Biochemist: This site on a YdcF family protein from Vibrio mixes greasy side chains with charges of both signs. A binder has to cover the greasy part and still leave each charge with water or a partner.

The target sequence: MQHTLILALGKRLVNNQLTLEGESRVSALVEWLAAKQFSNPVIGFCGGYTGGQSVSEASAMADAFIQQCLKRGLNPSEMTLVLEQESTNTIENIECMAQALIDKGIFTAGADIDVIFASNDYHLKRIFEIQSLMDEQGLLRVLKQRCAEHGLNLHIDSSLGHHILAPYPYCCDRAALFLLMDEITPYRV

The starting design, a 63-residue minibinder: GFDFAEAAAVDVDDEPARNRMLDRLVAYAKLLKRRLAAAGGRDDRVKAEIRESRRLIRRLMRD

Computed backbone of the complex, before any changes:
Amino acid sequence: MQHTLILALGKRLVNNQLTLEGESRVSALVEWLAAKQFSNPVIGFCGGYTGGQSVSEASAMADAFIQQCLKRGLNPSEMTLVLEQESTNTIENIECMAQALIDKGIFTAGADIDVIFASNDYHLKRIFEIQSLMDEQGLLRVLKQRCAEHGLNLHIDSSLGHHILAPYPYCCDRAALFLLMDEITPYRV
Amino acid sequence: GFDFAEAAAVDVDDEPARNRMLDRLVAYAKLLKRRLAAAGGRDDRVKAEIRESRRLIRRLMRD
């Protein structure tokens, strides 16, 4: 049986709240689920307490996700939500999520998993560019290896063709946005 | 060469500086991988710099 695992990657909060970027990841995920008919997807929200915040990135996204699901007519109780609240960077998002999956017994050994990342388009582009440099430390390999170290051997689809891309959330033309926020976008030009 | 000490000193909470350094480090790591492939995988100095680059990339991969 093929399982679907969606990983919503963390974004730093401001004043204990999602930024427009963080909110856009949740909105894209909700709209993607509304367009699909998945049976009991597993949704992992990633991100701990960073920048002196008293709310974790994962919990902020999960709360927004539940609220938006209800507004959109989706039923979050038909889904499995898993939070990891320990990570402070993208690699740690995956390492800590692996631990959370193990602790909660979400999957059994030998499970077939289709992993889908949900994040902003600029973030996923950077991840995939870096992944080729990291070889044995690519995000899917990190997930598989960390689970296997605890006796959870997963069959993970190595195809990276399934991603939920949240467009950059500002209202202006992407080219005009690059001119205003060039450090955010040199990677995307 | 690359200044790994500069990369190690970047304030990870300074998002523009962190992202600029990450982009430079990724570009350098790509060059190192091409150089290692051209050497048939046999260049201990290049291997060491790849390992250091990967370590620093992990530290700077924040969002």
């Amino acid at each position: 049986m093929q399982h679907t695992l969606i990983l919503a990657l963390g974004k730093r909060l401001v004043n204990n709240q999602l930024t427009l970027e963080g909110e856009s990841r949740v909105s894209a995920l909700v709209e993607w689920l509304a367009a699909k008919q998945f049976s009991n997807p597993v949704i992992g929200f990633c991100g701990g307490y960073t920048g002196g915040q008293s709310v974790s990135e994962a919990s902020a996204m999960a709360d927004a996700f539940i609220q938006q699901c209800l507004k959109r007519g989706l039923n979050p109780s038909e889904m499995t939500l898993v939070l990891e609240q320990e990570s402070t960077n993208t690699i740690e998002n995956i390492e800590c999520m692996a631990q959370a999956l193990i602790d909660k017994g979400i999957f059994t050994a030998g499970a077939d998993i289709d992993v889908i990342f949900a994040s902003n388009d600029y973030h996923l582009k950077r991840i995939f560019e870096i992944q080729s440099l990291m070889d044995e430390q690519g995000l899917l390999r990190v997930l598989k290896q960390r689970c296997a170290e605890h006796g959870l051997n997963l069959h993970i689809d190595s195809s990276l063709g399934h991603h939920i891309l949240a467009p950059y959330p500002y209202c202006c033309d992407r080219a005009a946005l690059f001119l205003l926020m060039d450090e955010i976008t040199p990677y995307r030009v | 060469g690359f200044d790994f000490a500069e990369a190690a000193a970047v304030d990870v909470d300074d998002e523009p500086a962190r992202n600029r350094m990450l982009d430079r480090l990724v570009a350098y790591a790509k060059l190192l991988k091409r150089r290692l492939a051209a050497a048939g995988g046999r260049d201990d100095r290049v291997k060491a710099e790849i390992r250091e680059s990967r370590r620093l990339i992990r530290r700077l991969m924040r969002d």

How do the two meet?

Structural biologist: Every structure and binding outcome here is computed, not measured. The binder's second helix lies along the target's Arg126, Glu129, Ile130 and Leu133. Its third helix touches the target's Ile91, Glu95 and Met134, and its C-terminal loop reaches toward Thr90, Lys11 and Arg25. This design is our initial baseline.

Biochemist: What happens with p.Glu15Arg and p.Asn19Glu, both in the second helix?

Structural biologist: The variant scores level with the baseline, which stays. Glu15 forms a salt bridge with the target's Lys11, whereas Arg15 sits near that like charge and pairs with the target's Glu21. At position 19, a hydrogen bond to the target's Arg126 becomes a salt bridge. Elsewhere, the binder's Arg62 comes near the target's Arg12, and its Arg54 loses a hydrogen bond. These changes may cancel.

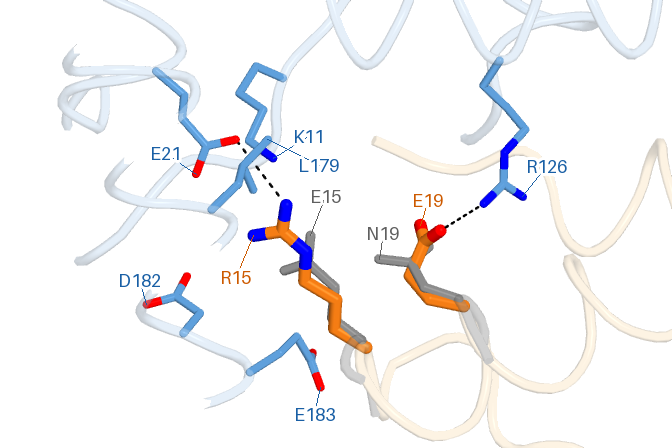
The p.Glu15Arg and p.Asn19Glu mutations near the target's Lys11, Glu21 and Arg126, with old side chains in gray, new ones in orange and target residues in blue. In every panel, a dashed line is a polar contact in that particular model; the text follows the consensus of the predictions, so the two can differ.

Biochemist: What about p.Val12Phe with p.Arg54Met?

Structural biologist: That is a predicted loss. Val12, in a loop, has no lasting contact with the target. Arg54, in the third helix, hydrogen-bonds to the backbone of the target's Leu133, rests against Met134 and pairs with Asp135. Methionine cannot replace those polar contacts, but the variant has no reliable pose, and either mutation could be responsible.

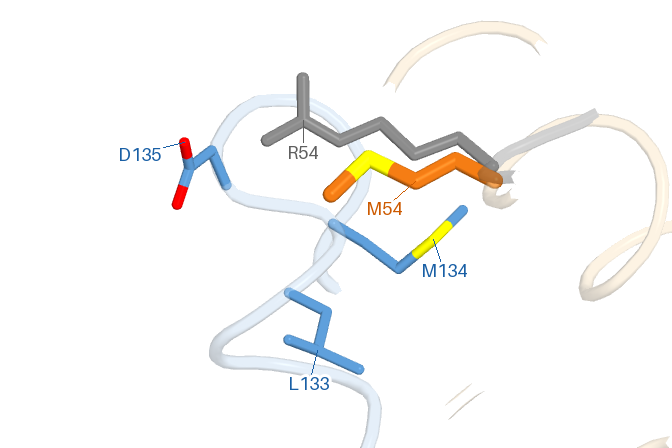
The p.Arg54Met mutation by the target's Leu133, Met134 and Asp135, with the variant laid onto the earlier design's pose.

Biochemist: And p.Arg58Gln together with p.Asp63Tyr?

Structural biologist: The calculation disfavors them. Arg58, in the third helix, lies on the target's Ile91 and pairs with Glu95. Asp63, the binder's C-terminal residue, pairs with the target's Lys11 and Arg25. Both replacements are neutral, so lost charge pairing is a plausible cause, though the variant's placement is too uncertain to check.

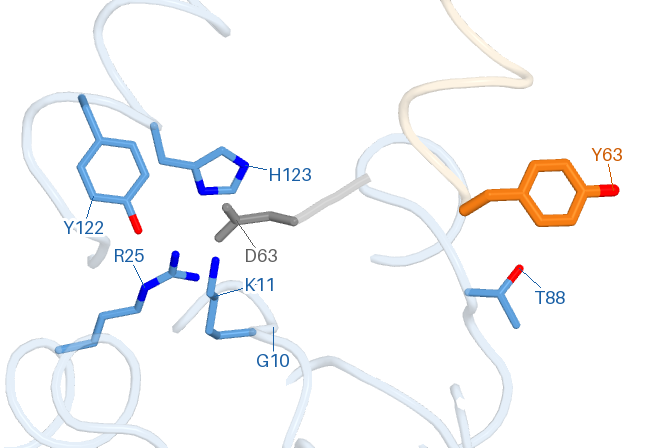
The p.Asp63Tyr mutation near the target's Lys11, Arg25 and His123, with the variant superimposed on the earlier design's pose.

Biochemist: How does p.Pro16Ser with p.Asp63Asn do?

Structural biologist: It scores below the baseline. Pro16, in the second helix, makes no steady contact, although proline can influence a helix's shape. Asn63 keeps the size of aspartate without its charge. With no trustworthy pose, this variant cannot separate the two effects.

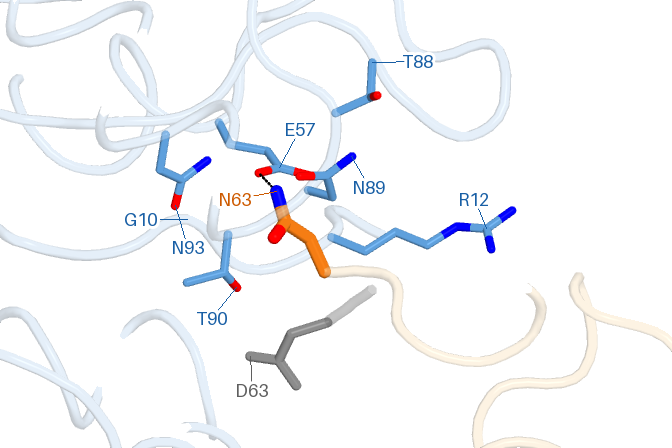
The p.Asp63Asn mutation with the target's Arg12, Thr88, Asn89 and Thr90.

Biochemist: Suppose we combine p.Glu15Leu and p.Lys33Glu.

Structural biologist: The pair is predicted to impair binding. Leucine cannot keep Glu15's salt bridge with the target's Lys11. Lys33, further along the second helix, normally lies on the target's Leu133 and donates a hydrogen bond to the backbone of Ser132, which glutamate cannot do. Either could matter, but the model settles on no convincing arrangement.

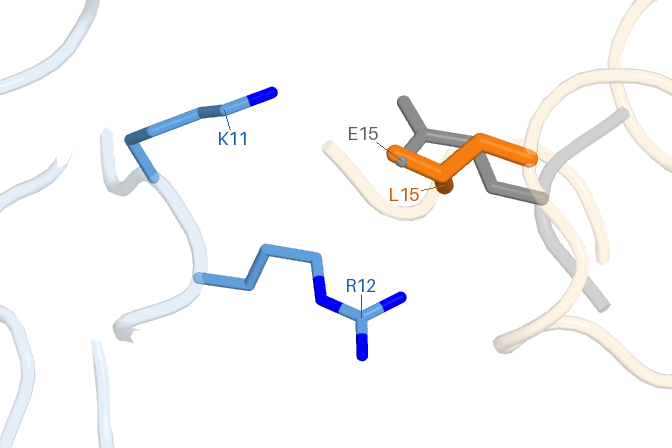
The p.Glu15Leu mutation beside the target's Lys11 and Arg12.

Biochemist: What does p.Leu22Ile do alone?

Structural biologist: The modelled interaction gets weaker. Leu22, in the second helix, leans against the target's Arg126. Isoleucine is just as greasy but branches next to the backbone, so it may fit less well or suit the helix less. That is an inference, since the variant yields no dependable pose.

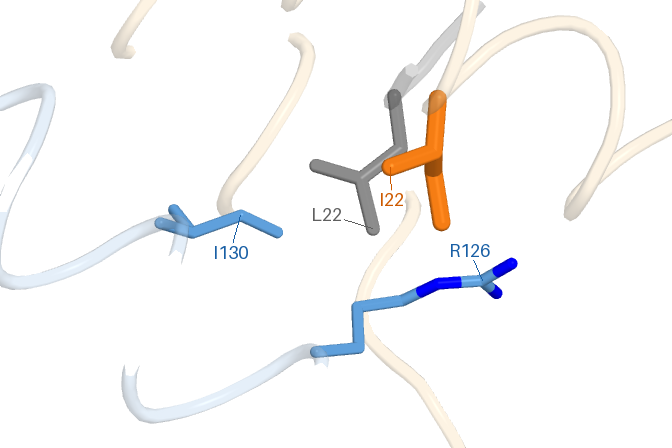
The p.Leu22Ile mutation beside the target's Arg126 and Ile130.

Biochemist: And p.Met61Phe, in the C-terminal loop?

Structural biologist: It gives a large predicted gain and becomes the baseline. Met61 sits among the target's Thr90, Ile91, Ile127 and Ile130. Phe61 keeps that packing and the backbone-to-backbone hydrogen bond with Thr90, while also reaching the target's His123 and Arg126. A broad, rigid ring probably fills this largely hydrophobic pocket better than a slim, flexible chain.

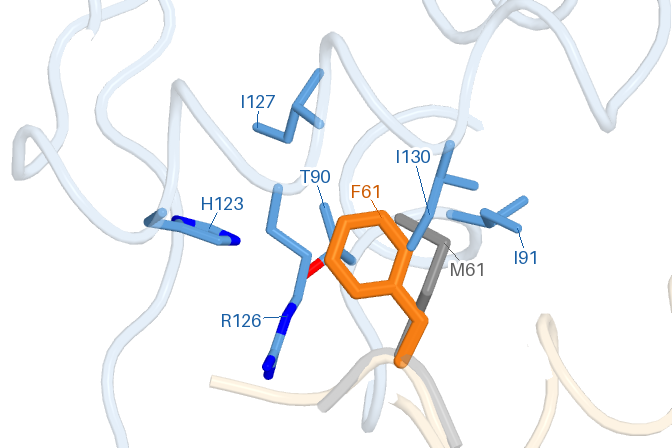
The p.Met61Phe mutation among the target's Thr90, Ile91, His123, Arg126, Ile127 and Ile130.

Biochemist: With Phe61 in place, what does p.Glu15Met do?

Structural biologist: The prediction is essentially unchanged, so the baseline stays. The salt bridge with the target's Lys11 disappears, and Met15 only grazes Arg12. The binder's Leu22 picks up contact with the target's Ile130. The bridge from position 15 appears dispensable here.

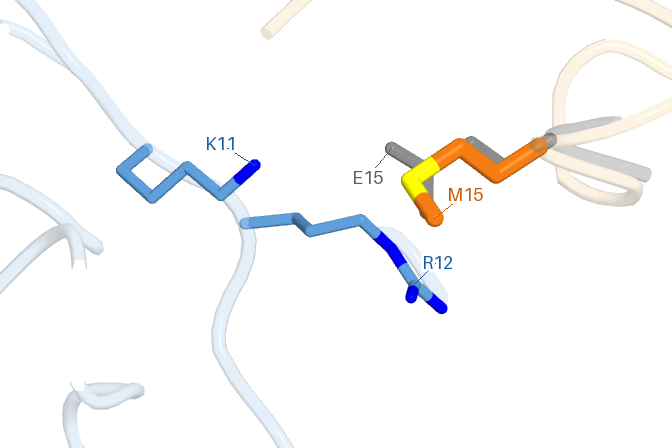
The p.Glu15Met mutation near the target's Lys11 and Arg12.

Biochemist: How about p.Arg58His and p.Asp63Gly?

Structural biologist: The variant scores far below the baseline. His58 still touches the target's Ile91, but the salt bridge with Glu95 and a hydrogen bond to Asn89 are gone. Gly63 hydrogen-bonds through its backbone to the target's Lys11, Arg25 and Tyr122, yet lacks aspartate's salt bridges and its packing against His123. Both positions lose charge pairs, so the cost may be shared.

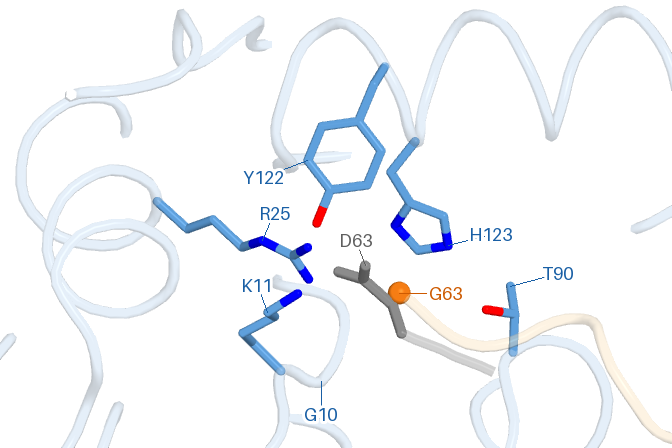
The p.Asp63Gly mutation near the target's Lys11, Arg25, Tyr122 and His123.

Biochemist: What about p.Asn19Glu by itself?

Structural biologist: The calculation is indifferent, and the mutation is not adopted here. The hydrogen bond to the target's Arg126 again becomes a salt bridge. The binder's Asp23 already pairs with that arginine, so another acid may add little.

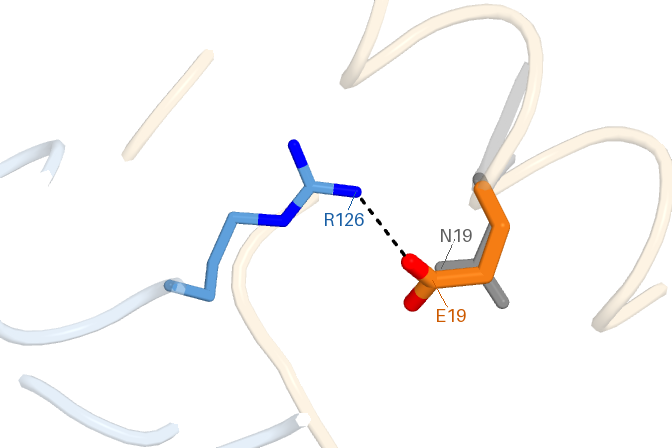
The p.Asn19Glu mutation facing the target's Arg126.

Biochemist: And p.Val26Arg with p.Arg62Ser?

Structural biologist: Predicted binding stays about the same, and we keep the baseline. Val26, in the second helix, contacts the target's Glu129, Ile130 and Leu133. Arg26 retains Leu133 and forms a salt bridge with Glu129, while the binder's Leu22 now touches Ile130. Ser62 preserves the loop's contacts with the target's Thr88 and Asn89 and adds a hydrogen bond to Arg12. However, the binder's Asn19 and Asp23 let go of the target's Arg126, perhaps offsetting the new bonds.

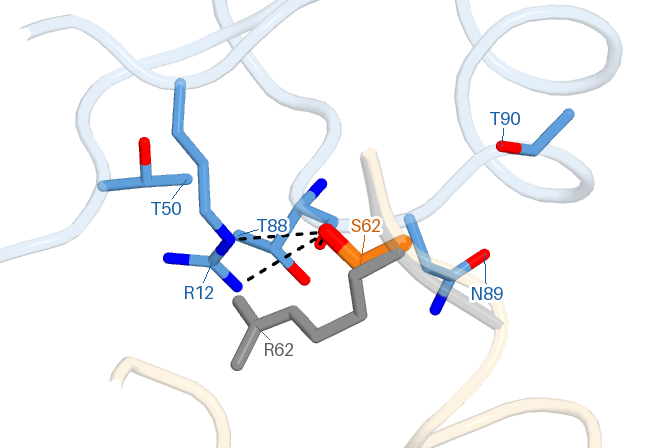
The p.Arg62Ser mutation near the target's Arg12, Thr88 and Asn89.

Biochemist: What comes of p.Lys30Leu?

Structural biologist: A large predicted loss. Lys30, in the second helix, lays its carbon chain against the target's Glu129 and Leu133 and pairs its amine with Glu129. Leucine keeps only the Leu133 contact, and the binder's Ile57 also parts from the target's Met134. This spot seems to need both the reach and the charge of lysine.

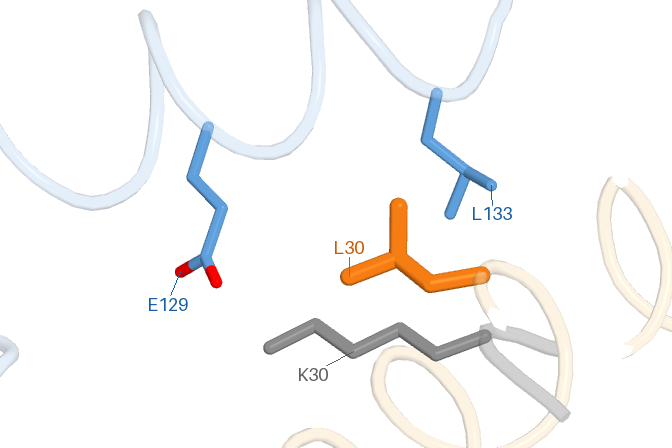
The p.Lys30Leu mutation beside the target's Glu129 and Leu133.

Biochemist: How do p.Val26Leu and p.Asp63Ala fare together?

Structural biologist: They are strongly disfavored by the calculation. Leu26 holds on to the target's Ile130 and Leu133 but not Glu129. Ala63 merely rests against the target's His123, without the salt bridges to Lys11 and Arg25 or the hydrogen bonds to Arg12 and Tyr122. I suspect the alanine more, though this variant does not isolate it.

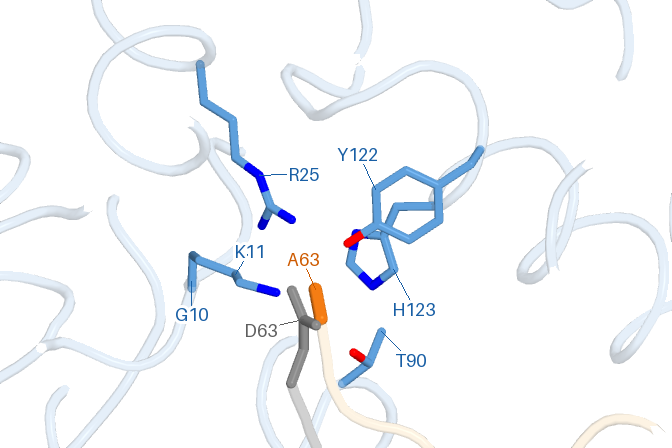
The p.Asp63Ala mutation near the target's Lys11, Arg25, Tyr122 and His123.

Biochemist: And p.Val26Met with p.Asp63Trp?

Structural biologist: The modelled interaction gets much weaker, and the binder shifts. Met26 keeps valine's contacts and adds the target's Arg126. Trp63 leaves aspartate's polar partners for the target's Leu9, Thr90, Ile127 and Leu139. Meanwhile the binder's Arg58 loses the target's Ile91 and Glu95, and Phe61 loses its backbone bond to Thr90. The new greasy contacts apparently cannot make up for the disrupted ones.

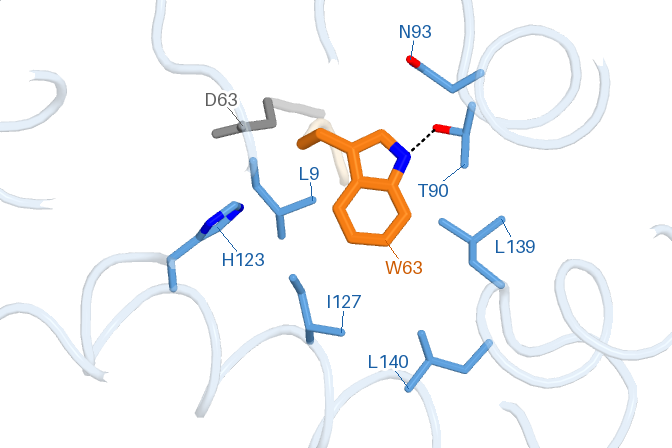
The p.Asp63Trp mutation near the target's Leu9, Thr90, Ile127 and Leu139, with the old binder laid onto the new pose.

Biochemist: What does p.Asp63Asn do on its own?

Structural biologist: It is predicted to impair binding. Asn63 retains the hydrogen bonds to the target's Arg12 backbone and Tyr122, and the packing against His123. But the salt bridge to the target's Arg25 becomes an ordinary hydrogen bond, and the one to Lys11 vanishes. With shape nearly preserved, this points to the negative charge itself, consistent with the predicted losses in every other variant that replaces Asp63.

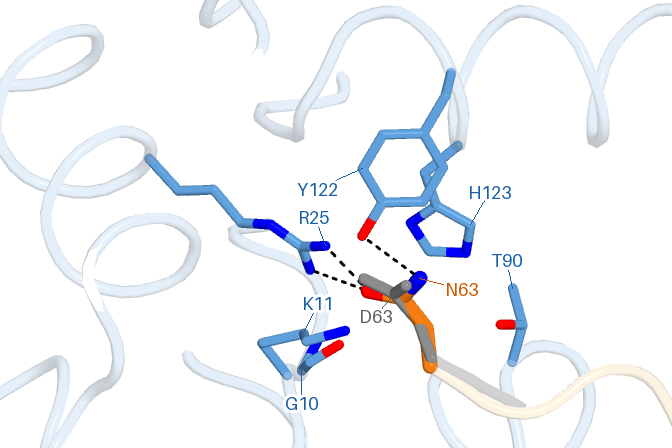
The p.Asp63Asn mutation among the target's Lys11, Arg25, Tyr122 and His123.

Biochemist: What about p.Asn19Glu paired with p.Arg54Gln?

Structural biologist: This variant is favored by the calculation and becomes the baseline. Glu19 forms its salt bridge with the target's Arg126. Gln54 keeps arginine's contacts with the target's Leu133 backbone and Met134, and hydrogen-bonds to Asp135, which Arg54 no longer engages once Phe61 is present. Phe61 loses its contact with the target's Ile91. Since Glu19 alone changes little, the predicted gain probably comes from Gln54 or the combination. The shorter polar side chain may fit this spot better.

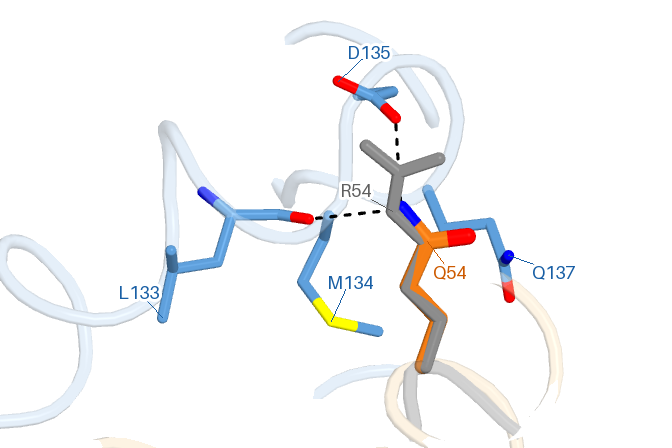
The p.Arg54Gln mutation beside the target's Leu133, Met134, Asp135 and Gln137.

Biochemist: Which design is best overall?

Structural biologist: The one carrying p.Asn19Glu, p.Arg54Gln and p.Met61Phe. It scores far above the starting design, and its interface is predicted with confidence.

Its sequence: GFDFAEAAAVDVDDEPARERMLDRLVAYAKLLKRRLAAAGGRDDRVKAEIRESQRLIRRLFRD

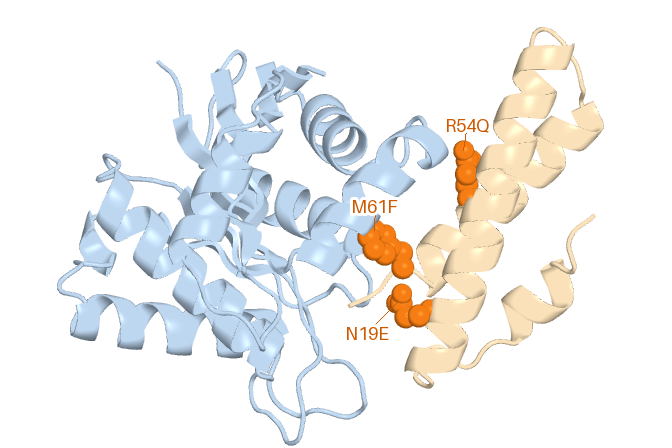
The whole final complex, with the target in pale blue, the binder in pale orange and side chains that differ from the start as orange spheres.

Biochemist: So what does this target want from a binder?

Structural biologist: The predictions favor phenylalanine at binder position 61, filling the pocket by the target's Thr90, His123, Ile127 and Ile130. They favor aspartate at 63, facing the target's Lys11 and Arg25, and lysine at 30, reaching across Leu133 to Glu129. Leucine at 22 and glutamine at 54, the latter supported only alongside Glu19, also suit the site. The binder's Asp23 and Arg58 pair with the target's Arg126 and Glu95, and its Val26 and Ile57 cover the hydrophobic patch, though no variant isolates their contributions. Positions 15, 19 and 62 look more tolerant. The calculations argue against neutralizing Asp63, trading Lys30 for a purely greasy residue, or swapping Leu22 for isoleucine.